Client: The target is a DUF4442 domain-containing protein from Gammaproteobacteria.

Target sequence: MKNQLAKIVDKLQSKPKWLRGWLLDFALGSTIKFIGTAGLHCEELTQQRACFLLKNRKKVRNHIGTVHAAATSLVAETASGMVIGMNIPDDKTPVLKTMHIDYVKRSTGNLRAVATIEQAQIEQLHQVEKGDTVISVVVTDEAGVEPVECQMTWAWVPKRRG

Starting minibinder: GKVVPTVTVTKDENGKVDKIELISKDLDTGEERTYTRSDKDEAKDIDDKDLPELTIELFKALMNYFGASKLRARMYSKDGQLTLQIILEDDDN

This is the structural model for those sequences.
């Protein structure tokens, strides 16, 4: 069953791609200030895949001109959290349990983070009351270099009723 | 903290979309982010009738996912311009 987020993302398919992207960026950045400040752009959001662009703008740049390590971690976390968000039941609370990032190469220009989720992981989110799963994120720069190796462990628990 | 995302749709004399603006203002910091597209782009062909409902639904879904607290919405018209304001409030005290 599609959750609330997946249902509204489907409805947005009736709008041009630029408007759909704007609305997603606008809503995400308004809800999570760090996402808005960094200017993350949603390029793709489906139940299997999330792709976010982080432009190498001055406000996210270190002093040597590359994307700051913290902004790199943000775009990877955001992609992983949104692919979880497209699948998690509405009555469960997601929690980022572990962020594992190795900074292995210097990046050039903008970064693009792609998170994917497998059907077995989606089934786990629905069938297991409390659990966790690892979302792998591929981050690439403009030259096709992968500057980080990262895995995001997302946990979930039932929402409290009081 | 209070954030007020605003969707503004301006229509021409024929009721066609002339401009769409998405503006997010943080009332605590004064910070503002803006997305705008003029009537010289694809905006004129947009069916905007369900845009307020879709926008509210999107914010509700994200707030449910992130565990954020309160949403209120206001809609008004002035001078050929429809404005939807969404008020996002923390649950803090």

Consultant: All structures and binding effects here are computed estimates, with no experimental test behind them.

Client: What happens with P to D at position 5 and L to F at position 58 of the binder?

Consultant: Predicted binding is reduced. On the binder's first strand, D5 still touches target F26 and trades proline's nonpolar contact with target S30 for a hydrogen bond. In the binder's helix, F58 keeps leucine's contacts with target I8, L23, L24 and A27 and adds L5 and L12. Placing a charge beside an aromatic ring may be costly, but either replacement could be responsible.

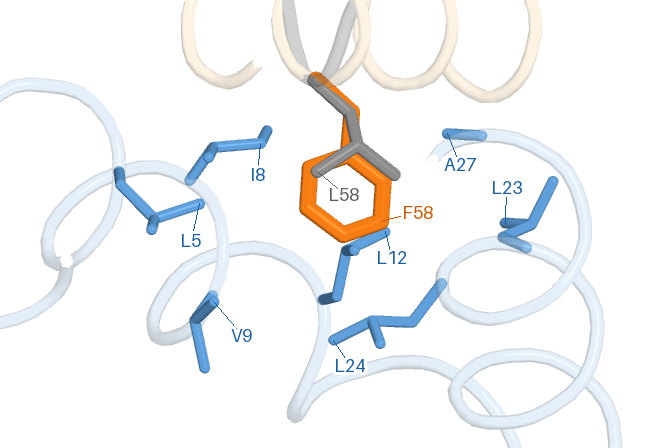
L to F at position 58 near target I8, L23 and A27, with the old side chain gray, the new one orange and target residues blue. Here and below, any dashes link polar atoms that lie close in one sampled model; a bond that most other predictions lack is treated as absent in the text.

Client: What about L to Q at position 22 with R to Y at position 33?

Consultant: The calculation strongly disfavors this variant. In the parent, these strand residues hold neighboring patches: L22 lies against target W22, L23 and F26, while R33 hydrogen bonds to the backbone of target G29 and touches G36. The variant cannot be placed reliably on the target, so its contacts offer no explanation.

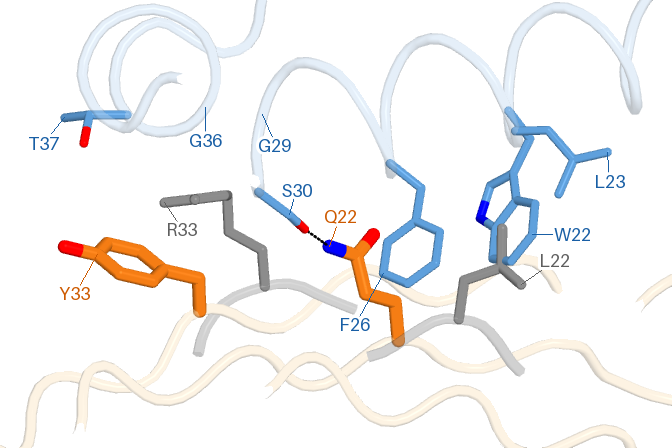
L to Q at position 22 and R to Y at position 33, with target W22, F26, G29 and G36.

Client: And L to F at both positions 58 and 62?

Consultant: That is far inferior by the score. Both helix residues keep their target partners, with F58 adding V9 and L12, and F62 adding T31 and M82. However, binder S24, Y35 and R37 each lose a contact with a target aromatic residue. The larger rings may prevent the sheet from settling against the target.

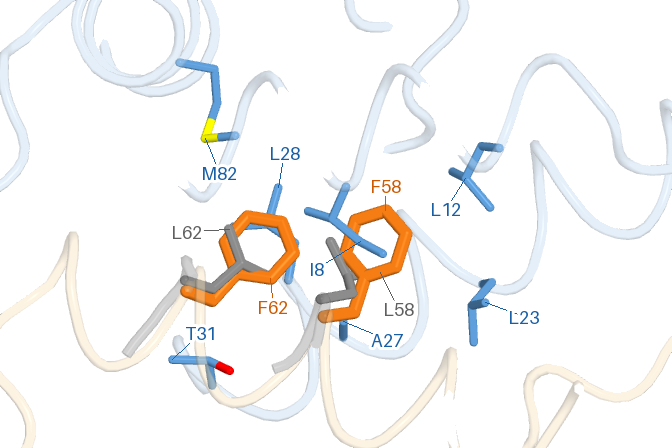
L to F at positions 58 and 62, among target I8, L23, A27, L28 and M82.

Client: How do D to T at position 26 and N to M at position 64 fare?

Consultant: They are disfavored by the calculation. On the binder's second strand, T26 gives up the salt bridge to target K33. In the helix, M64 keeps a backbone hydrogen bond to target K159 but cannot make asparagine's side-chain bonds to K159 and the D90 backbone. Binder Y65 also loses its hold on target G81. Any of these losses could contribute.

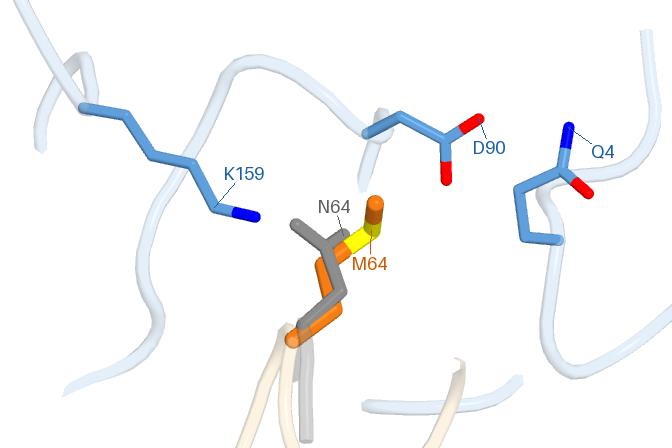
N to M at position 64, beside target Q4, D90 and K159.

Client: What comes of I to R at position 23 and R to I at position 37?

Consultant: Predicted binding is greatly reduced. Binder position 23 only grazes target F26 with either side chain, and I37, on the third strand, touches target W18 and W22 as arginine does. Elsewhere, binder V7 and S24 lose target F26. Arginine's flat, charged end may suit the tryptophan rings better than a short branched chain, though the contacts don't explain so large a drop.

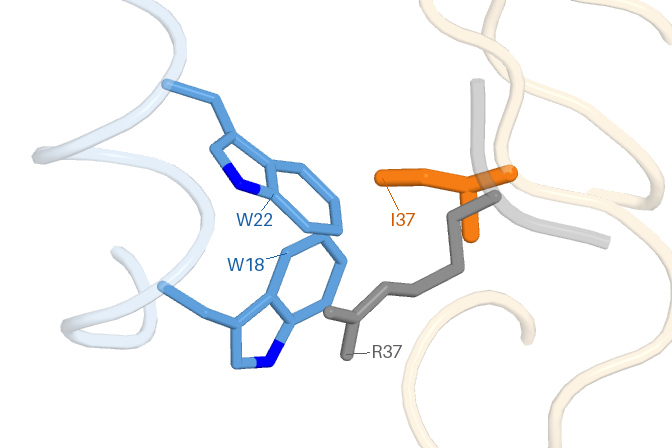
R to I at position 37, with target W18 and W22.

Client: What about E to L at position 42 and D to E at position 50?

Consultant: This variant is superior by the score and becomes the parent. In a binder loop, L42 gives up glutamate's hydrogen bond to target W18 but stays against it. In the helix, E50 retains the salt bridge to target K15. Binder I20 also gains contact with target W18. A more hydrophobic setting for that ring could help, as could glutamate's longer reach.

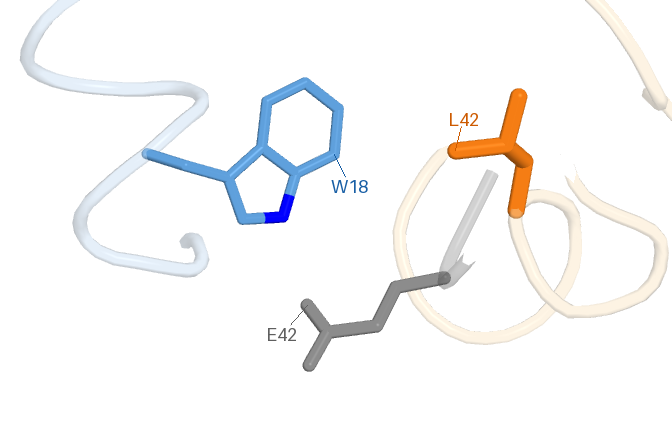
E to L at position 42 beside target W18, with the old binder laid onto the new pose.

Client: From that parent, what do V to T at position 3 and L to R at position 22 do?

Consultant: They reduce predicted binding. On the first strand, T3 keeps target K33 but loses S30. R22 still touches target W22 and F26 and adds a hydrogen bond to the W22 backbone, while binder S24 loses target F26 and binder R33 loses target G29. The new bond may not repay crowding a long, charged chain into this aromatic patch.

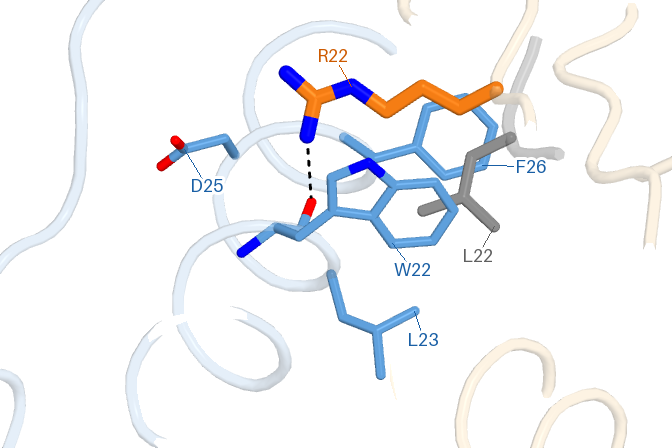
L to R at position 22, with target W22, L23, D25 and F26.

Client: And L to R at position 22 with N to F at position 64?

Consultant: The result is much inferior by the score. R22 again bonds to the backbone of target W22, and binder S24 again loses target F26. F64 rests against target D90 and K159 without asparagine's hydrogen bonds. Both sites change chemistry, so this variant cannot apportion the cost.

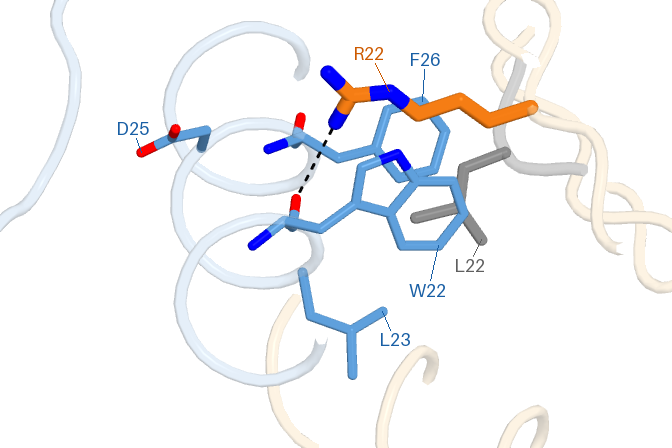
L to R at position 22, near target W22 and F26.

Client: How about L to I at position 62 and F to H at position 66?

Consultant: Predicted binding is essentially unchanged, so the parent stays. In the helix, I62 keeps target A27 and L28 and exchanges L5 for T31. The more polar H66 keeps only target I32, losing L28 and T31. Binder F59, M63 and L88 now touch target T31, which may compensate.

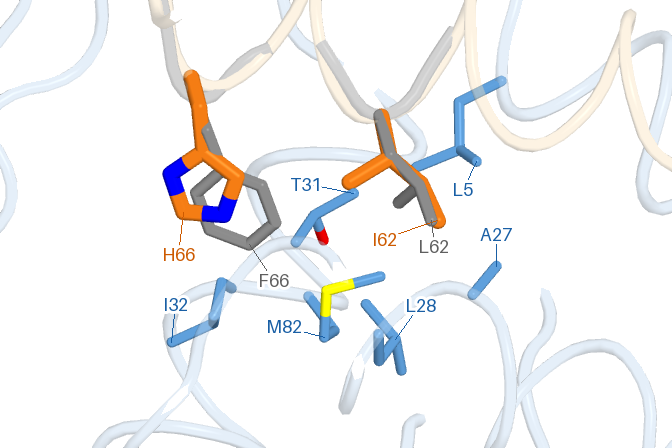
L to I at position 62 and F to H at position 66, with target L28, T31 and I32.

Client: What happens with V to T at position 3 and I to L at position 46?

Consultant: The calculation has no real preference, and neither is kept. T3 this time holds target S30 and loses K33, while L46, in a loop, holds target L19 and loses W18. Both preserve side-chain size and seem tolerated, which points toward R22 as the problem when it accompanies T3.

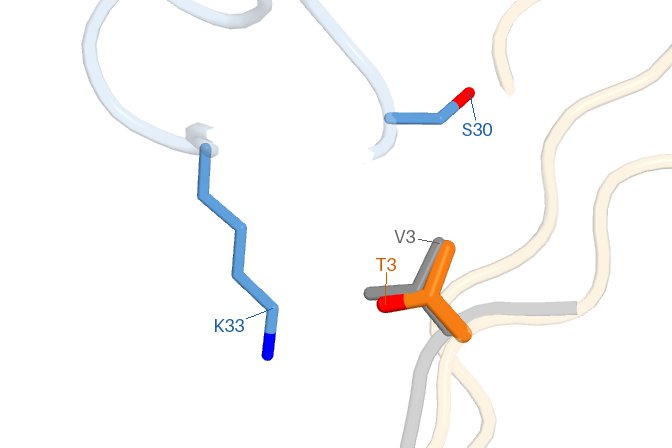
V to T at position 3, beside target S30 and K33.

Client: And I to L at position 20 with L to R at position 22?

Consultant: This pair is heavily disfavored by the calculation. On the second strand, L20 touches target W18 and W22 just as isoleucine does. R22 makes its bond to the target W22 backbone, but binder V3, S24 and R33 lose interactions with target S30, F26 and G29, respectively. That suggests the arginine disturbs the sheet's fit.

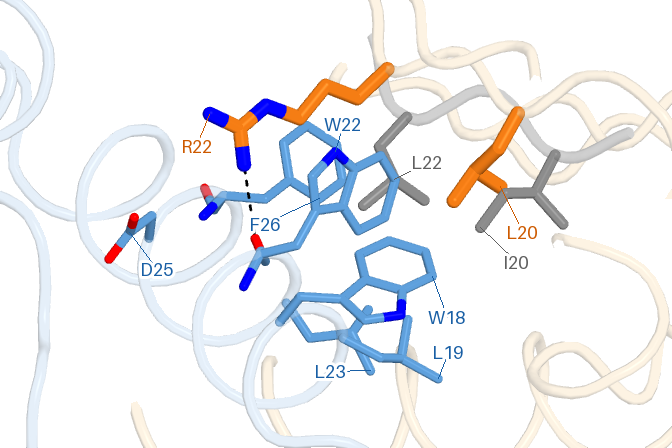
I to L at position 20 and L to R at position 22, with target W18, W22 and F26.

Client: What about A to K at position 68 and A to S at position 73?

Consultant: Predicted binding is improved, and both pass into the new parent. Neither alanine has a lasting contact with the target. K68, in the loop after the helix, now hydrogen bonds to the backbone of target T31, while S73, on the fourth strand, remains unengaged. The added bond is the likelier cause, although an indirect effect of S73 is possible.

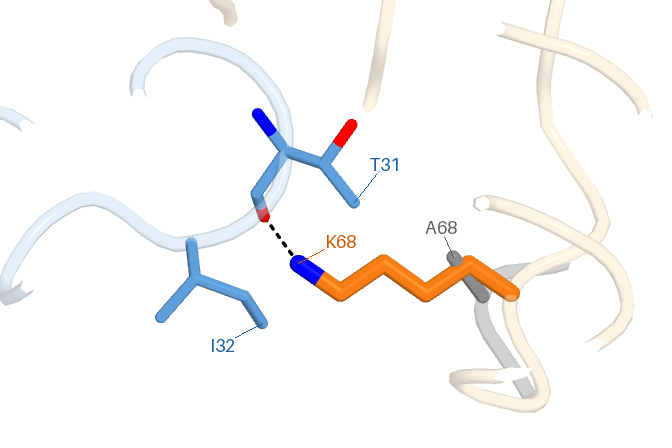
A to K at position 68, with target T31 and I32.

Client: How do L to R at position 22 and Y to S at position 35 compare with that parent?

Consultant: They are far inferior by the score. On the third strand, Y35 covers target W22, D25 and F26, whereas little S35 offers only a hydrogen bond to W22. R22 bonds to that tryptophan's backbone, and binder S24 loses target F26. Polar bonds appear to be a poor exchange for nonpolar cover here.

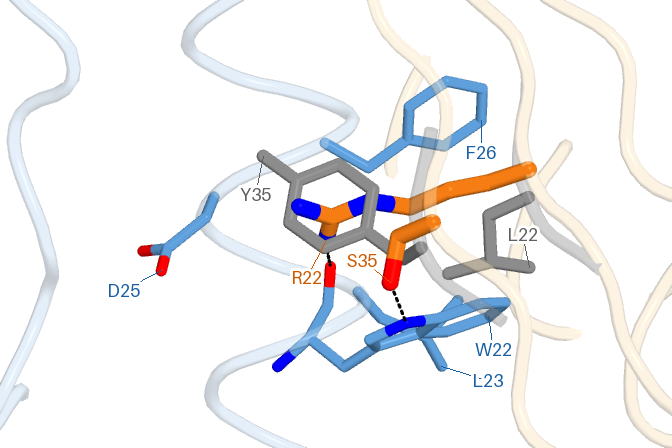
L to R at position 22 and Y to S at position 35, with target W22, D25 and F26.

Client: And T to I at position 6 with N to F at position 64?

Consultant: Predicted binding is about the same, and the parent stands. On the first strand, either residue at position 6 merely brushes target F26. F64 lies against target Q4, D90 and K159, perhaps making up for the lost hydrogen bonds. This casts further suspicion on R22 in the earlier variant with F64.

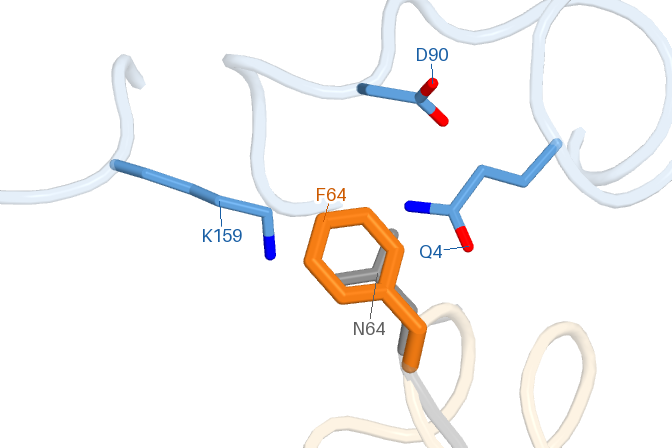
N to F at position 64, among target Q4, D90 and K159.

Client: What about L to R at position 22 with R to V at position 37?

Consultant: Predicted binding is sharply reduced. V37 still touches target W18 and W22, and R22 repeats its bond to the W22 backbone. Binder S24 now loses both target F26 and its hydrogen bond to target S30. Each position also changes in other disfavored variants, so both may contribute.

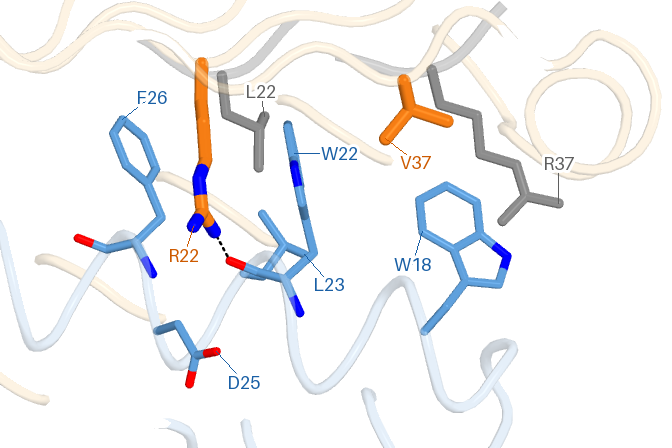
L to R at position 22 and R to V at position 37, with target W18, W22 and F26.

Client: Which design comes out best?

Consultant: The one carrying L42, E50, K68 and S73. It is superior to the start by the score, and its interface is modelled with confidence.

Final sequence: GKVVPTVTVTKDENGKVDKIELISKDLDTGEERTYTRSDKDLAKDIDDKELPELTIELFKALMNYFGKSKLRSRMYSKDGQLTLQIILEDDDN

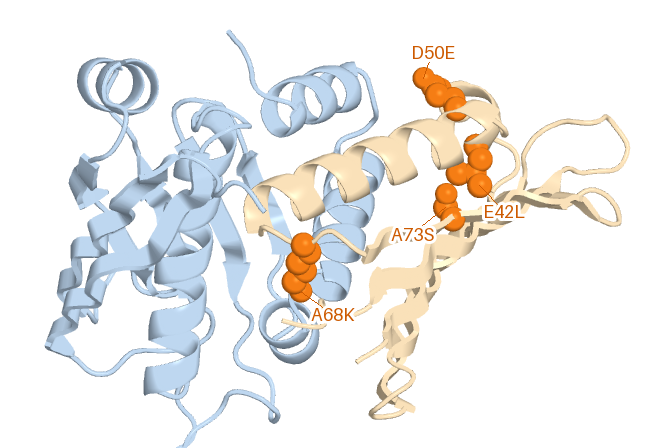
The whole final complex, with the target pale blue, the binder pale orange and side chains that differ from the start as orange spheres.

Client: What does this target want from a binder?

Consultant: The predictions favor hydrophobic cover for the target's helical surface. Binder I20, L22, Y35, L42 and the long R37 surround target W18, W22 and F26. The binder's helix sets L54, L58, F59 and L62 against target I8, L12, L23, A27 and L28, with Y65 reaching target G81 and I88.

Around that core, favored designs pair acidic binder D26, E50 and E57 with target K33, K15 and K11, and offer hydrogen bonds from binder R33 and K68 to the target backbone. Binder positions 3, 46, 64 and 66 allow some variation.

The calculation disfavors every variant with a polar or charged residue at binder position 22, phenylalanine at 58, serine at 35 or a short branched chain at 37. These replacements always come paired with another, so individual blame is an inference, best supported for R22.